A phenylalanine on one helix of an HTH deoR-type domain-containing protein was the most distinctive residue of the site studied here, an aromatic side chain for a 90-residue minibinder to pack around. All structures and effects on binding described below were computed, and none was measured.

Target sequence: MGPNERRMEIIEVLCKRRQDTMANLAFEFGVSTRTIRNDIDILSLSYPIETIRGRYGGGVKVADGYYLNRKYLKPEQQELLERLRASLSGNDLAVINSILKDFALNY

Starting binder sequence: PPLPPPGEPMTVRENFYDIMELHLEDLAEEFDAIELARYRALMTAAIEAVLAQSDRLSRQEQFDLVMRLLREAVEQVDREAAARRGEPPQ

Predicted starting complex, target first:
Amino acid sequence: MGPNERRMEIIEVLCKRRQDTMANLAFEFGVSTRTIRNDIDILSLSYPIETIRGRYGGGVKVADGYYLNRKYLKPEQQELLERLRASLSGNDLAVINSILKDFALNY
Amino acid sequence: PPLPPPGEPMTVRENFYDIMELHLEDLAEEFDAIELARYRALMTAAIEAVLAQSDRLSRQEQFDLVMRLLREAVEQVDREAAARRGEPPQ
Repeated sequence: MGPNERRMEIIEVLCKRRQDTMANLAFEFGVSTRTIRNDIDILSLSYPIETIRGRYGGGVKVADGYYLNRKYLKPEQQELLERLRASLSGNDLAVINSILKDFALNY
Repeated sequence: PPLPPPGEPMTVRENFYDIMELHLEDLAEEFDAIELARYRALMTAAIEAVLAQSDRLSRQEQFDLVMRLLREAVEQVDREAAARRGEPPQ
């Protein structure tokens, strides 16, 4: 209904579907594609949203592994793990890489 | 750039033309002026044909059909461009 409510629904939808088109979002919410693009621009300030270009229309996706309300590593936690990683090998390296991949936002 | 609307509802017709204009912006990166004009003509005809069926199609059916026709219009423009260059259809 209101813009903030619509934006919250957009990010919920994207986290569920992983990606969608501007056309589908605009039609689903009954607003212009410009309104949806503005919403995505605003949401991108707070969420890891990527735009997609293509000959059959543009779209948006959320970063792989991002889910609404998932707890991610704090910057200091991520920095510590990255430092420790340098001294690991074999299975321990594989495990720490998995932790970083799953829980570090920009890894 | 113009200010976006304040989230006012759009009619189905307004949504379809808005979607066409958005797609024209994307296509301008690969289609020349002849191809863009041809796409616009094809999609305008397609949108009006779907709207003429609005008493017989649900809102979702109209949208799904418009999106399919959008893809077909792009492919038709490609075939016409290839034919102008003397390339065999594939």

That phenylalanine, target F27, met the binder's first and third helices. Next to it ran a target loop, G30 to S32, leading into a helix that carried T33 and R37. A second target loop presented R55 and Y56 among glycines. Each step mutated the parent sequence, meaning the best design up to that point, and was compared with it.

Step 1 introduced L22Y in the binder's first helix, where leucine had packed against target M22 and T33. The mutant ranked higher and became the parent sequence. Tyrosine kept both contacts and also reached target R37, which suggested that a longer side chain filled this space more fully.

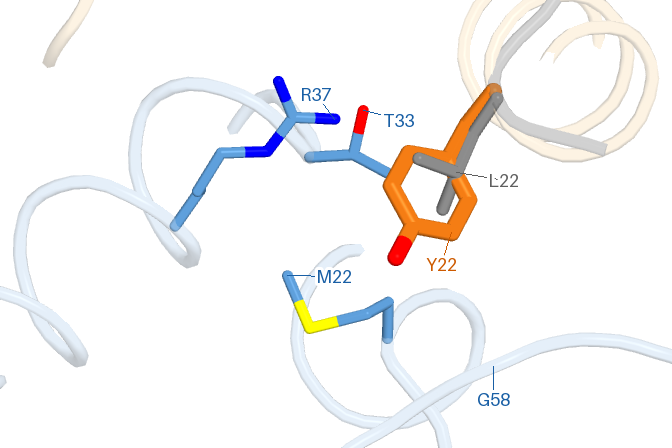
Binder mutation L22Y with target M22, T33, R37 and G58; in the close-ups, the old side chain is gray, the new one orange and the target's residues blue. These views use one predicted model apiece and draw its polar contacts as dashes; only those that persist from model to model count as bonds in the text.

In step 2, F16L replaced a first-helix phenylalanine that lay against target F27. The change was predicted to be neutral and was not kept. Leucine still touched F27, and binder I19 now did too, so aliphatic packing apparently served as well here as a second ring.

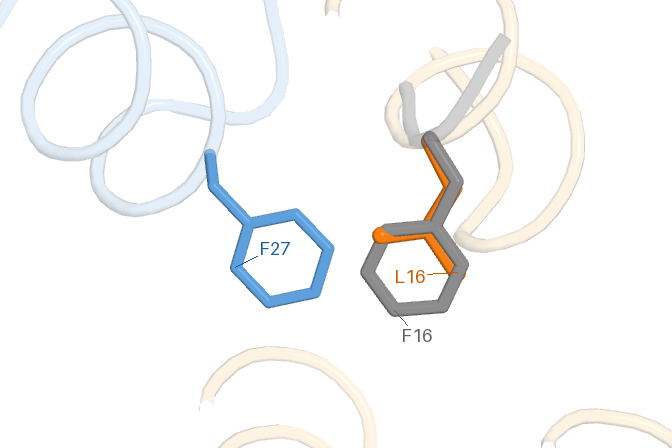
Binder mutation F16L beside target F27.

Step 3, E8Q, removed the charge from a binder loop residue that only grazed target G30 and V31. The rank was essentially unchanged, and the parent sequence stood. Glutamine stayed just as peripheral, consistent with a charge that had no close partner.

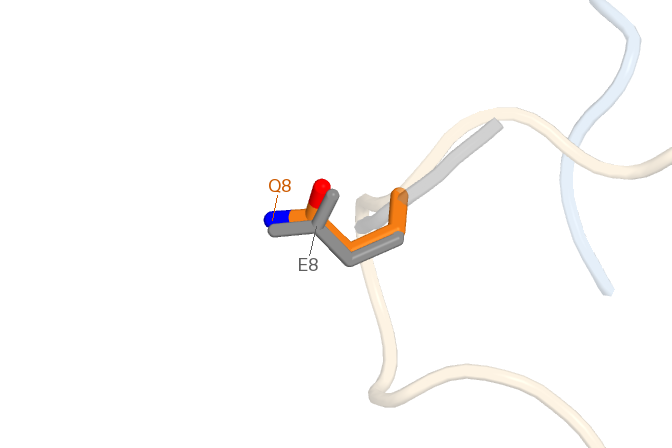
Binder mutation E8Q, with no target residue near enough to be drawn.

Step 4 combined R59S and L70F in the binder's third helix. R59 had packed on target F27 and hydrogen-bonded to its backbone, while L70 had brushed target Y56. By the model, the double mutant was about as likely to bind as the parent sequence, and it was set aside. Serine nearly lost touch with F27, phenylalanine packed on Y56, and binder H23 lost its hold on target R55 and Y56. A gain may have offset a loss, but the two mutations were not separated.

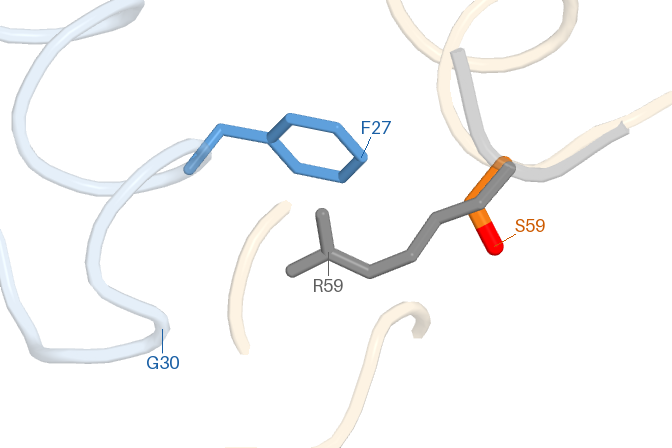
Binder mutation R59S with target F27 and G30.

Binder E25, in the first helix, formed a salt bridge with target R37 until step 5 introduced E25Q. The result was equivalent by the score and was not carried forward. Glutamine made only faint contact with R37, and binder H23 no longer packed on target R55. The salt bridge seemed to contribute little, as is common for ion pairs exposed to water.

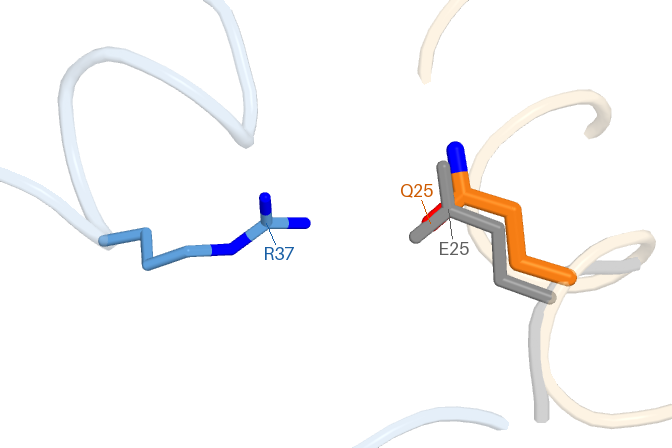
Binder mutation E25Q beside target R37.

Step 6 paired R71I with V74D, at third-helix positions that both packed against target Y56. This design ranked far lower and was discarded. Yet isoleucine retained the Y56 contact, and aspartate touched both R55 and Y56, with a salt bridge to the former and a hydrogen bond to the latter. Binder Y22 gained contact with target G57, while binder D26 lost its bond to the target G58 backbone. The cost of stripping water from a carboxylate may have outweighed the new bonds, although R71I could also have been responsible.

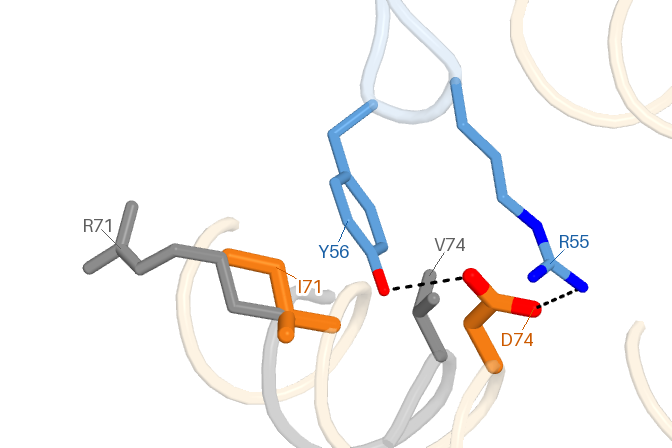
Binder mutations V74D and R71I with target R55 and Y56.

Step 7 brought L3D and D26E. Binder L3, in the N-terminal loop, had no stable target contact, and D26, in the first helix, hydrogen-bonded to the backbone of target G58. Together they were predicted to be beneficial, and both entered the parent sequence. D3 lightly touched target S32, E26 preserved the G58 bond, and binder H23 lost its packing on target R55. These small shifts did not explain the gain, and neither mutation could be credited alone.

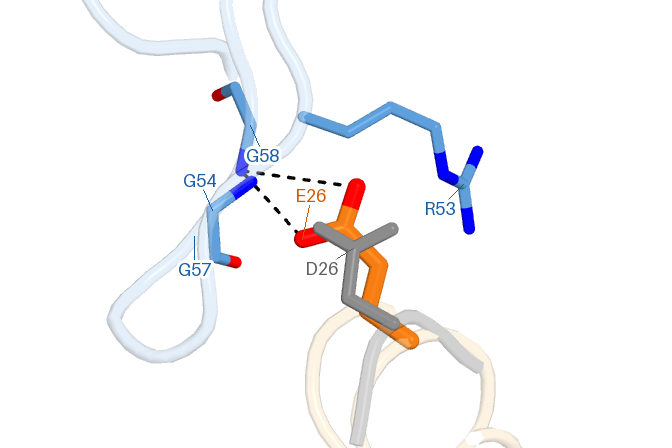
Binder mutation D26E with target R53, G54, G57 and G58.

In step 8, R59M altered the binder arginine that packed on target F27 and bonded to its backbone. The mutant was less likely to bind, by the model, so arginine stayed. Methionine, which lacks a side-chain hydrogen-bond donor, scarcely reached F27, and binder V12 and N15 lost their contacts with it as well. R59 may therefore have helped seat the surrounding residues, though its removal had been tolerated alongside L70F in an earlier parent sequence.

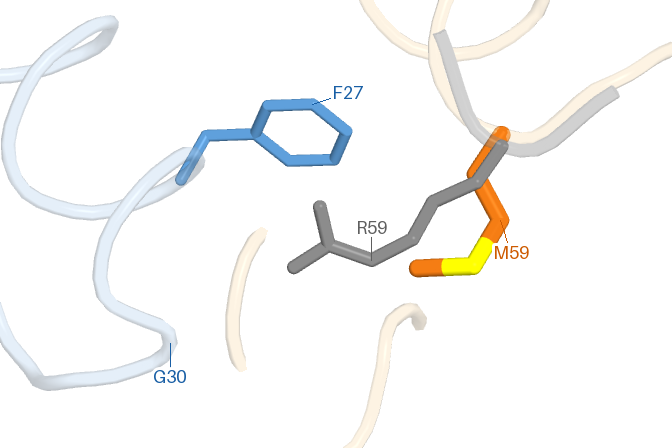
Binder mutation R59M with target F27 and G30.

Step 9 placed two aspartates in the binder's first helix, L27D and E30D. L27 had skimmed target R55, and E30 had both packed against that arginine and formed a salt bridge with it. The pair proved far inferior by the score and was dropped. D27 packed on R55 and binder E26 paired with target R37, but D30 had no lasting target contact. Aspartate was probably too short to maintain the R55 salt bridge, and its poor helix propensity may have mattered at either position.

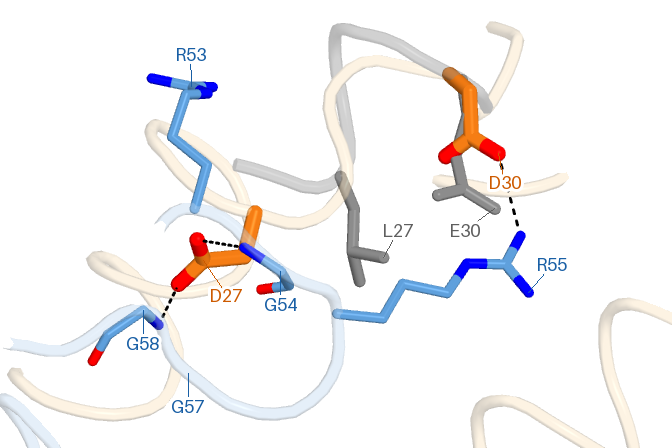
Binder mutations L27D and E30D with target R53, G54, R55, G57 and G58, the old binder laid onto the new pose.

Step 10 tested M10H in the binder loop preceding the first helix. Methionine had lain along target G30, V31 and S32, with a backbone-to-backbone hydrogen bond to G30. The mutation was predicted to be deleterious and was not retained. Histidine made no persistent contact, binder V12 left target F27, and binder N15 lost its bond to the target V31 backbone. Binder E8 instead engaged target V31, S32 and T35. The flexible, nonpolar methionine had likely held the loop in an arrangement that these new contacts could not replace.

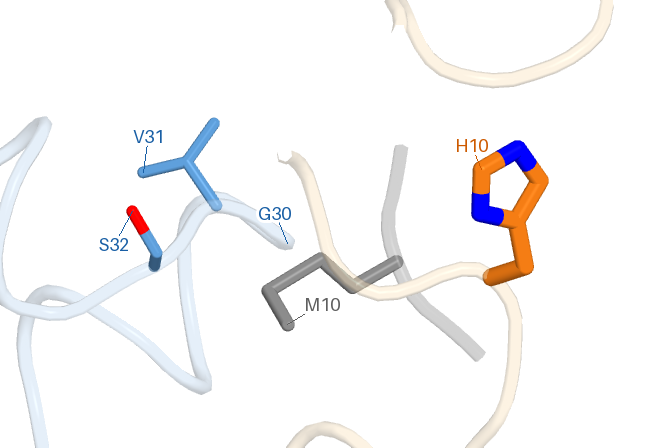
Binder mutation M10H with target G30, V31 and S32.

E29Q, in step 11, neutralized a first-helix glutamate that by then had only marginal contact with target R53. The design ranked level with the parent sequence, which was kept. Glutamine remained at the fringe of R53, implying that the charge mattered little.

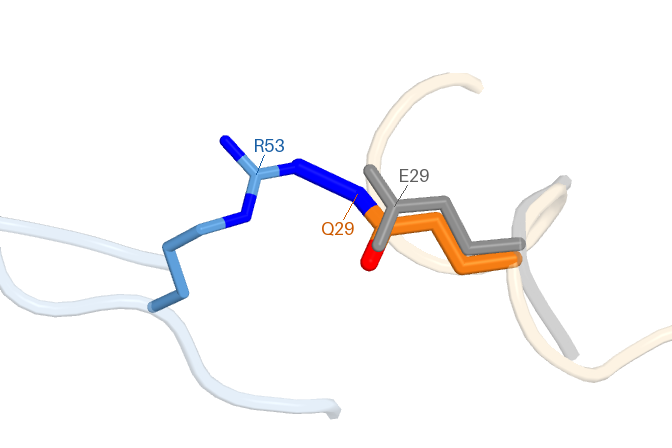
Binder mutation E29Q beside target R53.

Step 12 shortened the same loosely engaged binder residue with E29D. The predicted effect was neutral, and glutamate remained. Aspartate also barely reached target R53, while binder Y22 regained contact with target R37. Neither length nor charge appeared important among the residues tried at this position.

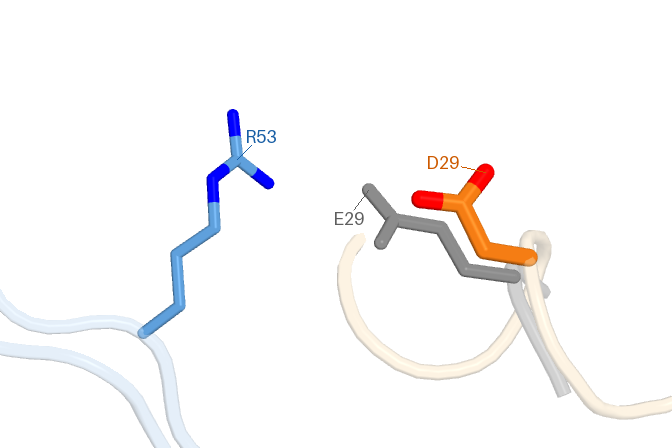
Binder mutation E29D beside target R53.

Step 13 introduced R59L, replacing the binder arginine and its packing and backbone bond at target F27. The mutant ranked lower and was rejected. Leucine packed on F27 but could not make the bond, and binder V12, N15 and F16 all lost contact with that residue, although binder L27 gained packing on target R55. As with methionine, a purely hydrophobic replacement seemed to loosen the cluster around F27.

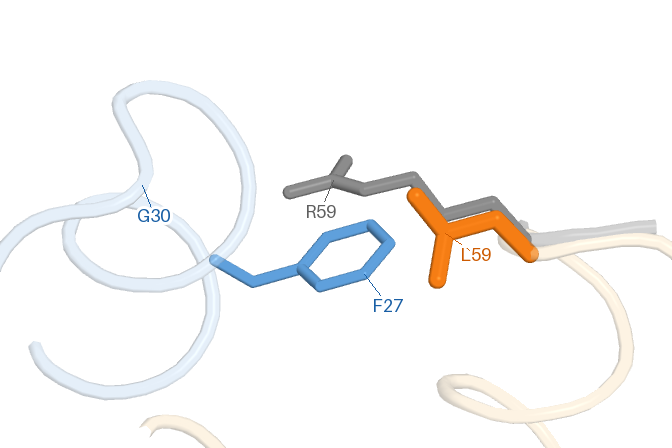
Binder mutation R59L with target F27 and G30.

In step 14, D18E lengthened a first-helix aspartate that packed on target S32 and T33 and hydrogen-bonded to both the backbone and the side chain of T33. By the model, this design was much less likely to bind, and aspartate was retained. Glutamate made the same contacts, so they offered no explanation. One possibility was that the short carboxylate capped the start of the target helix with a geometry that an extra methylene could match only under strain.

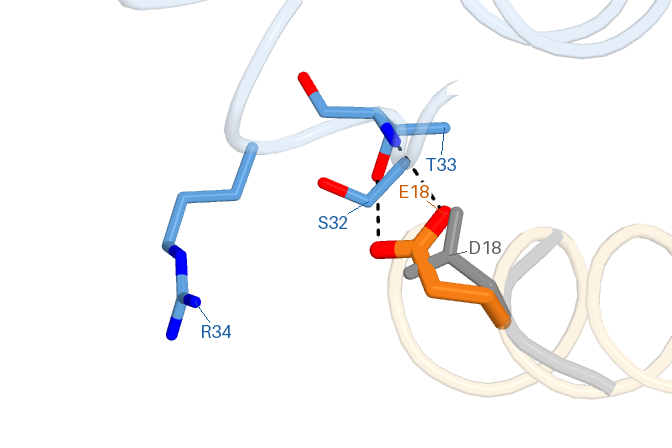
Binder mutation D18E with target S32, T33 and R34.

Step 15 enlarged two binder valines through V12I and V74F. V12 had packed against target F27, and V74 against target R55 and Y56. The combination was predicted to be strongly deleterious and was abandoned. Both new residues kept those partners, but binder E30 stopped packing on R55. The phenyl ring may have crowded the R55 loop, although a contribution from V12I could not be excluded.

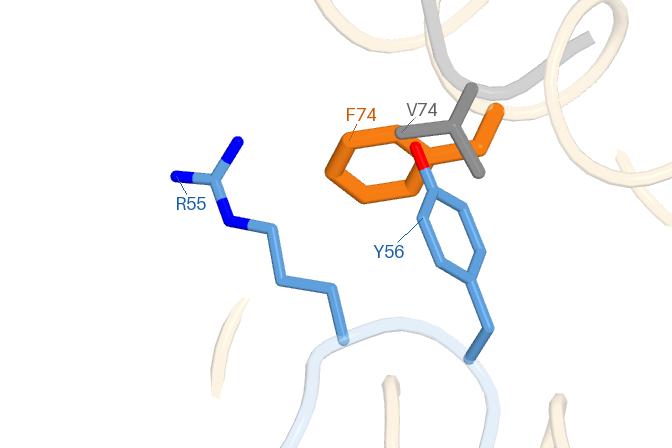
Binder mutation V74F with target R55 and Y56.

Step 16, Y22M, exchanged the binder tyrosine that rested on target M22 and T33. The two versions were comparable by the score, and tyrosine stayed. Methionine packed on the same residues, suggesting that the earlier advantage over leucine came from reach and did not require a ring or hydroxyl.

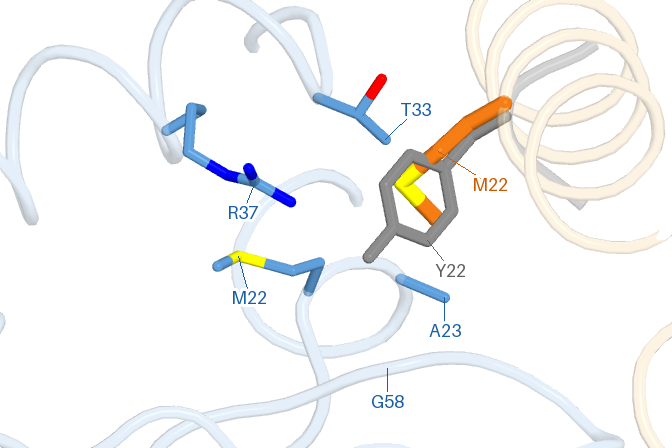
Binder mutation Y22M with target M22, A23, T33, R37 and G58.

D3E, in step 17, extended the binder loop aspartate that lightly touched target S32. Its rank hardly moved, and the mutation was not adopted. Glutamate packed on target P3 instead, a change of partner consistent with a mobile terminus that had no strongly preferred place.

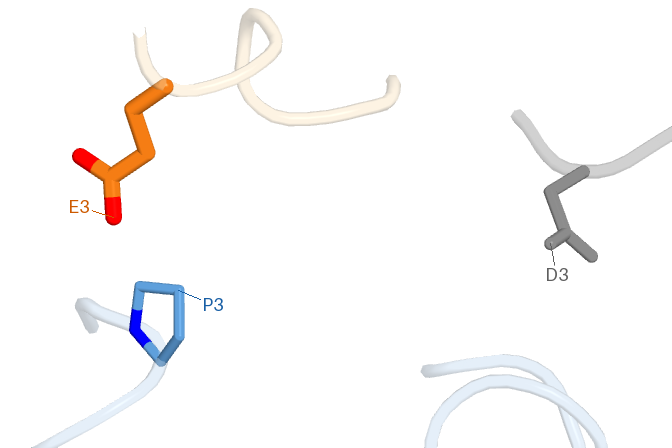
Binder mutation D3E beside target P3, the old binder laid onto the new pose.

Step 18 introduced L70H where the third-helix leucine packed on target Y56. The mutant was superior by the score and became the parent sequence. Histidine kept the packing and added a hydrogen bond to the Y56 backbone. Binder N15, I19 and Y22 gained contacts with target G30, F27 and the G58 backbone, respectively, while binder H23 left target Y56 and binder M67 left target A23. A ring with a polar nitrogen probably suited this loop because it could meet both the tyrosine and the exposed backbone.

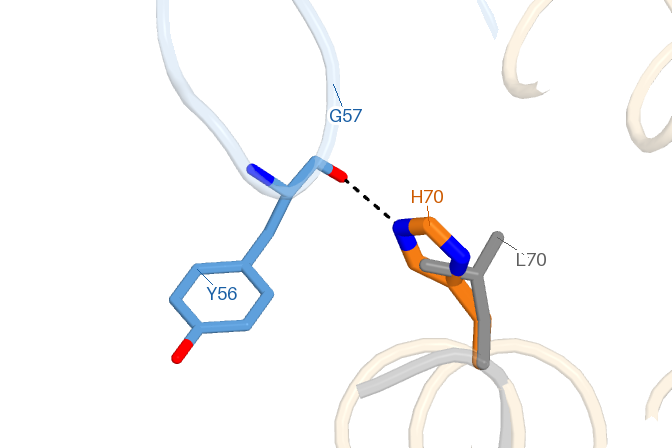
Binder mutation L70H with target Y56 and G57.

In step 19, H23M replaced a first-helix histidine left with only slight contacts to target A23, Y56 and G57. The design was neither more nor less likely to bind, by the model, and was not kept. Methionine packed on Y56 and G57, binder E25 paired with target R37, and binder M67 regained target A23, but binder V74 lost target R55. These gains and losses may have roughly cancelled.

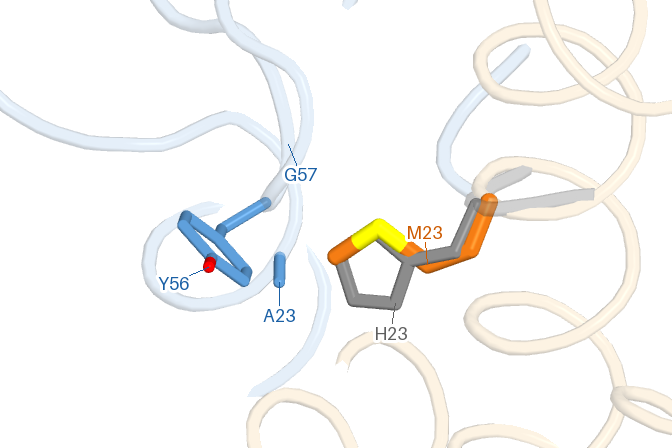
Binder mutation H23M with target A23, Y56 and G57.

The best design overall came from step 18 and carried L3D, L22Y, D26E and L70H. It ranked far higher than the starting binder, and its interface was predicted with confidence.

Final binder sequence: PPDPPPGEPMTVRENFYDIMEYHLEELAEEFDAIELARYRALMTAAIEAVLAQSDRLSRQEQFDLVMRLHREAVEQVDREAAARRGEPPQ

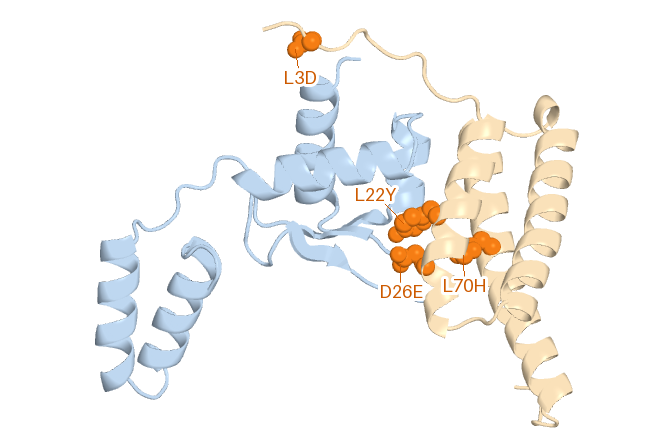
The whole final complex, with the target in pale blue, the binder in pale orange and the side chains that differ from the start as orange spheres.

Around target F27, the predictions favored a largely hydrophobic cluster of binder V12, N15, F16, I19 and F63, with R59 bonded to the target backbone. Leucine was tolerated at binder position 16, but nonpolar replacements of R59 were disfavored. Along target G30 to T33, they favored methionine over histidine at binder position 10, aspartate far above glutamate at 18, and a long side chain, tyrosine or methionine, at 22.

At target R55 and Y56, the predictions favored binder H70 for packing combined with a backbone bond. The final model also placed binder E30 and D78 in salt bridges with R55, with R71, V74 and E75 against Y56. Aspartates at binder positions 27 and 30, and a charged or bulky residue at 74, appeared best avoided, although each was tested only in a double mutant. D3 and E26 were likewise favored only as a pair, and binder positions 8, 23, 25 and 29 accepted the substitutions tried. Overall, the model preferred closely fitted side chains and bonds to the target's exposed backbone, whereas an added salt bridge was no guarantee of better predicted binding.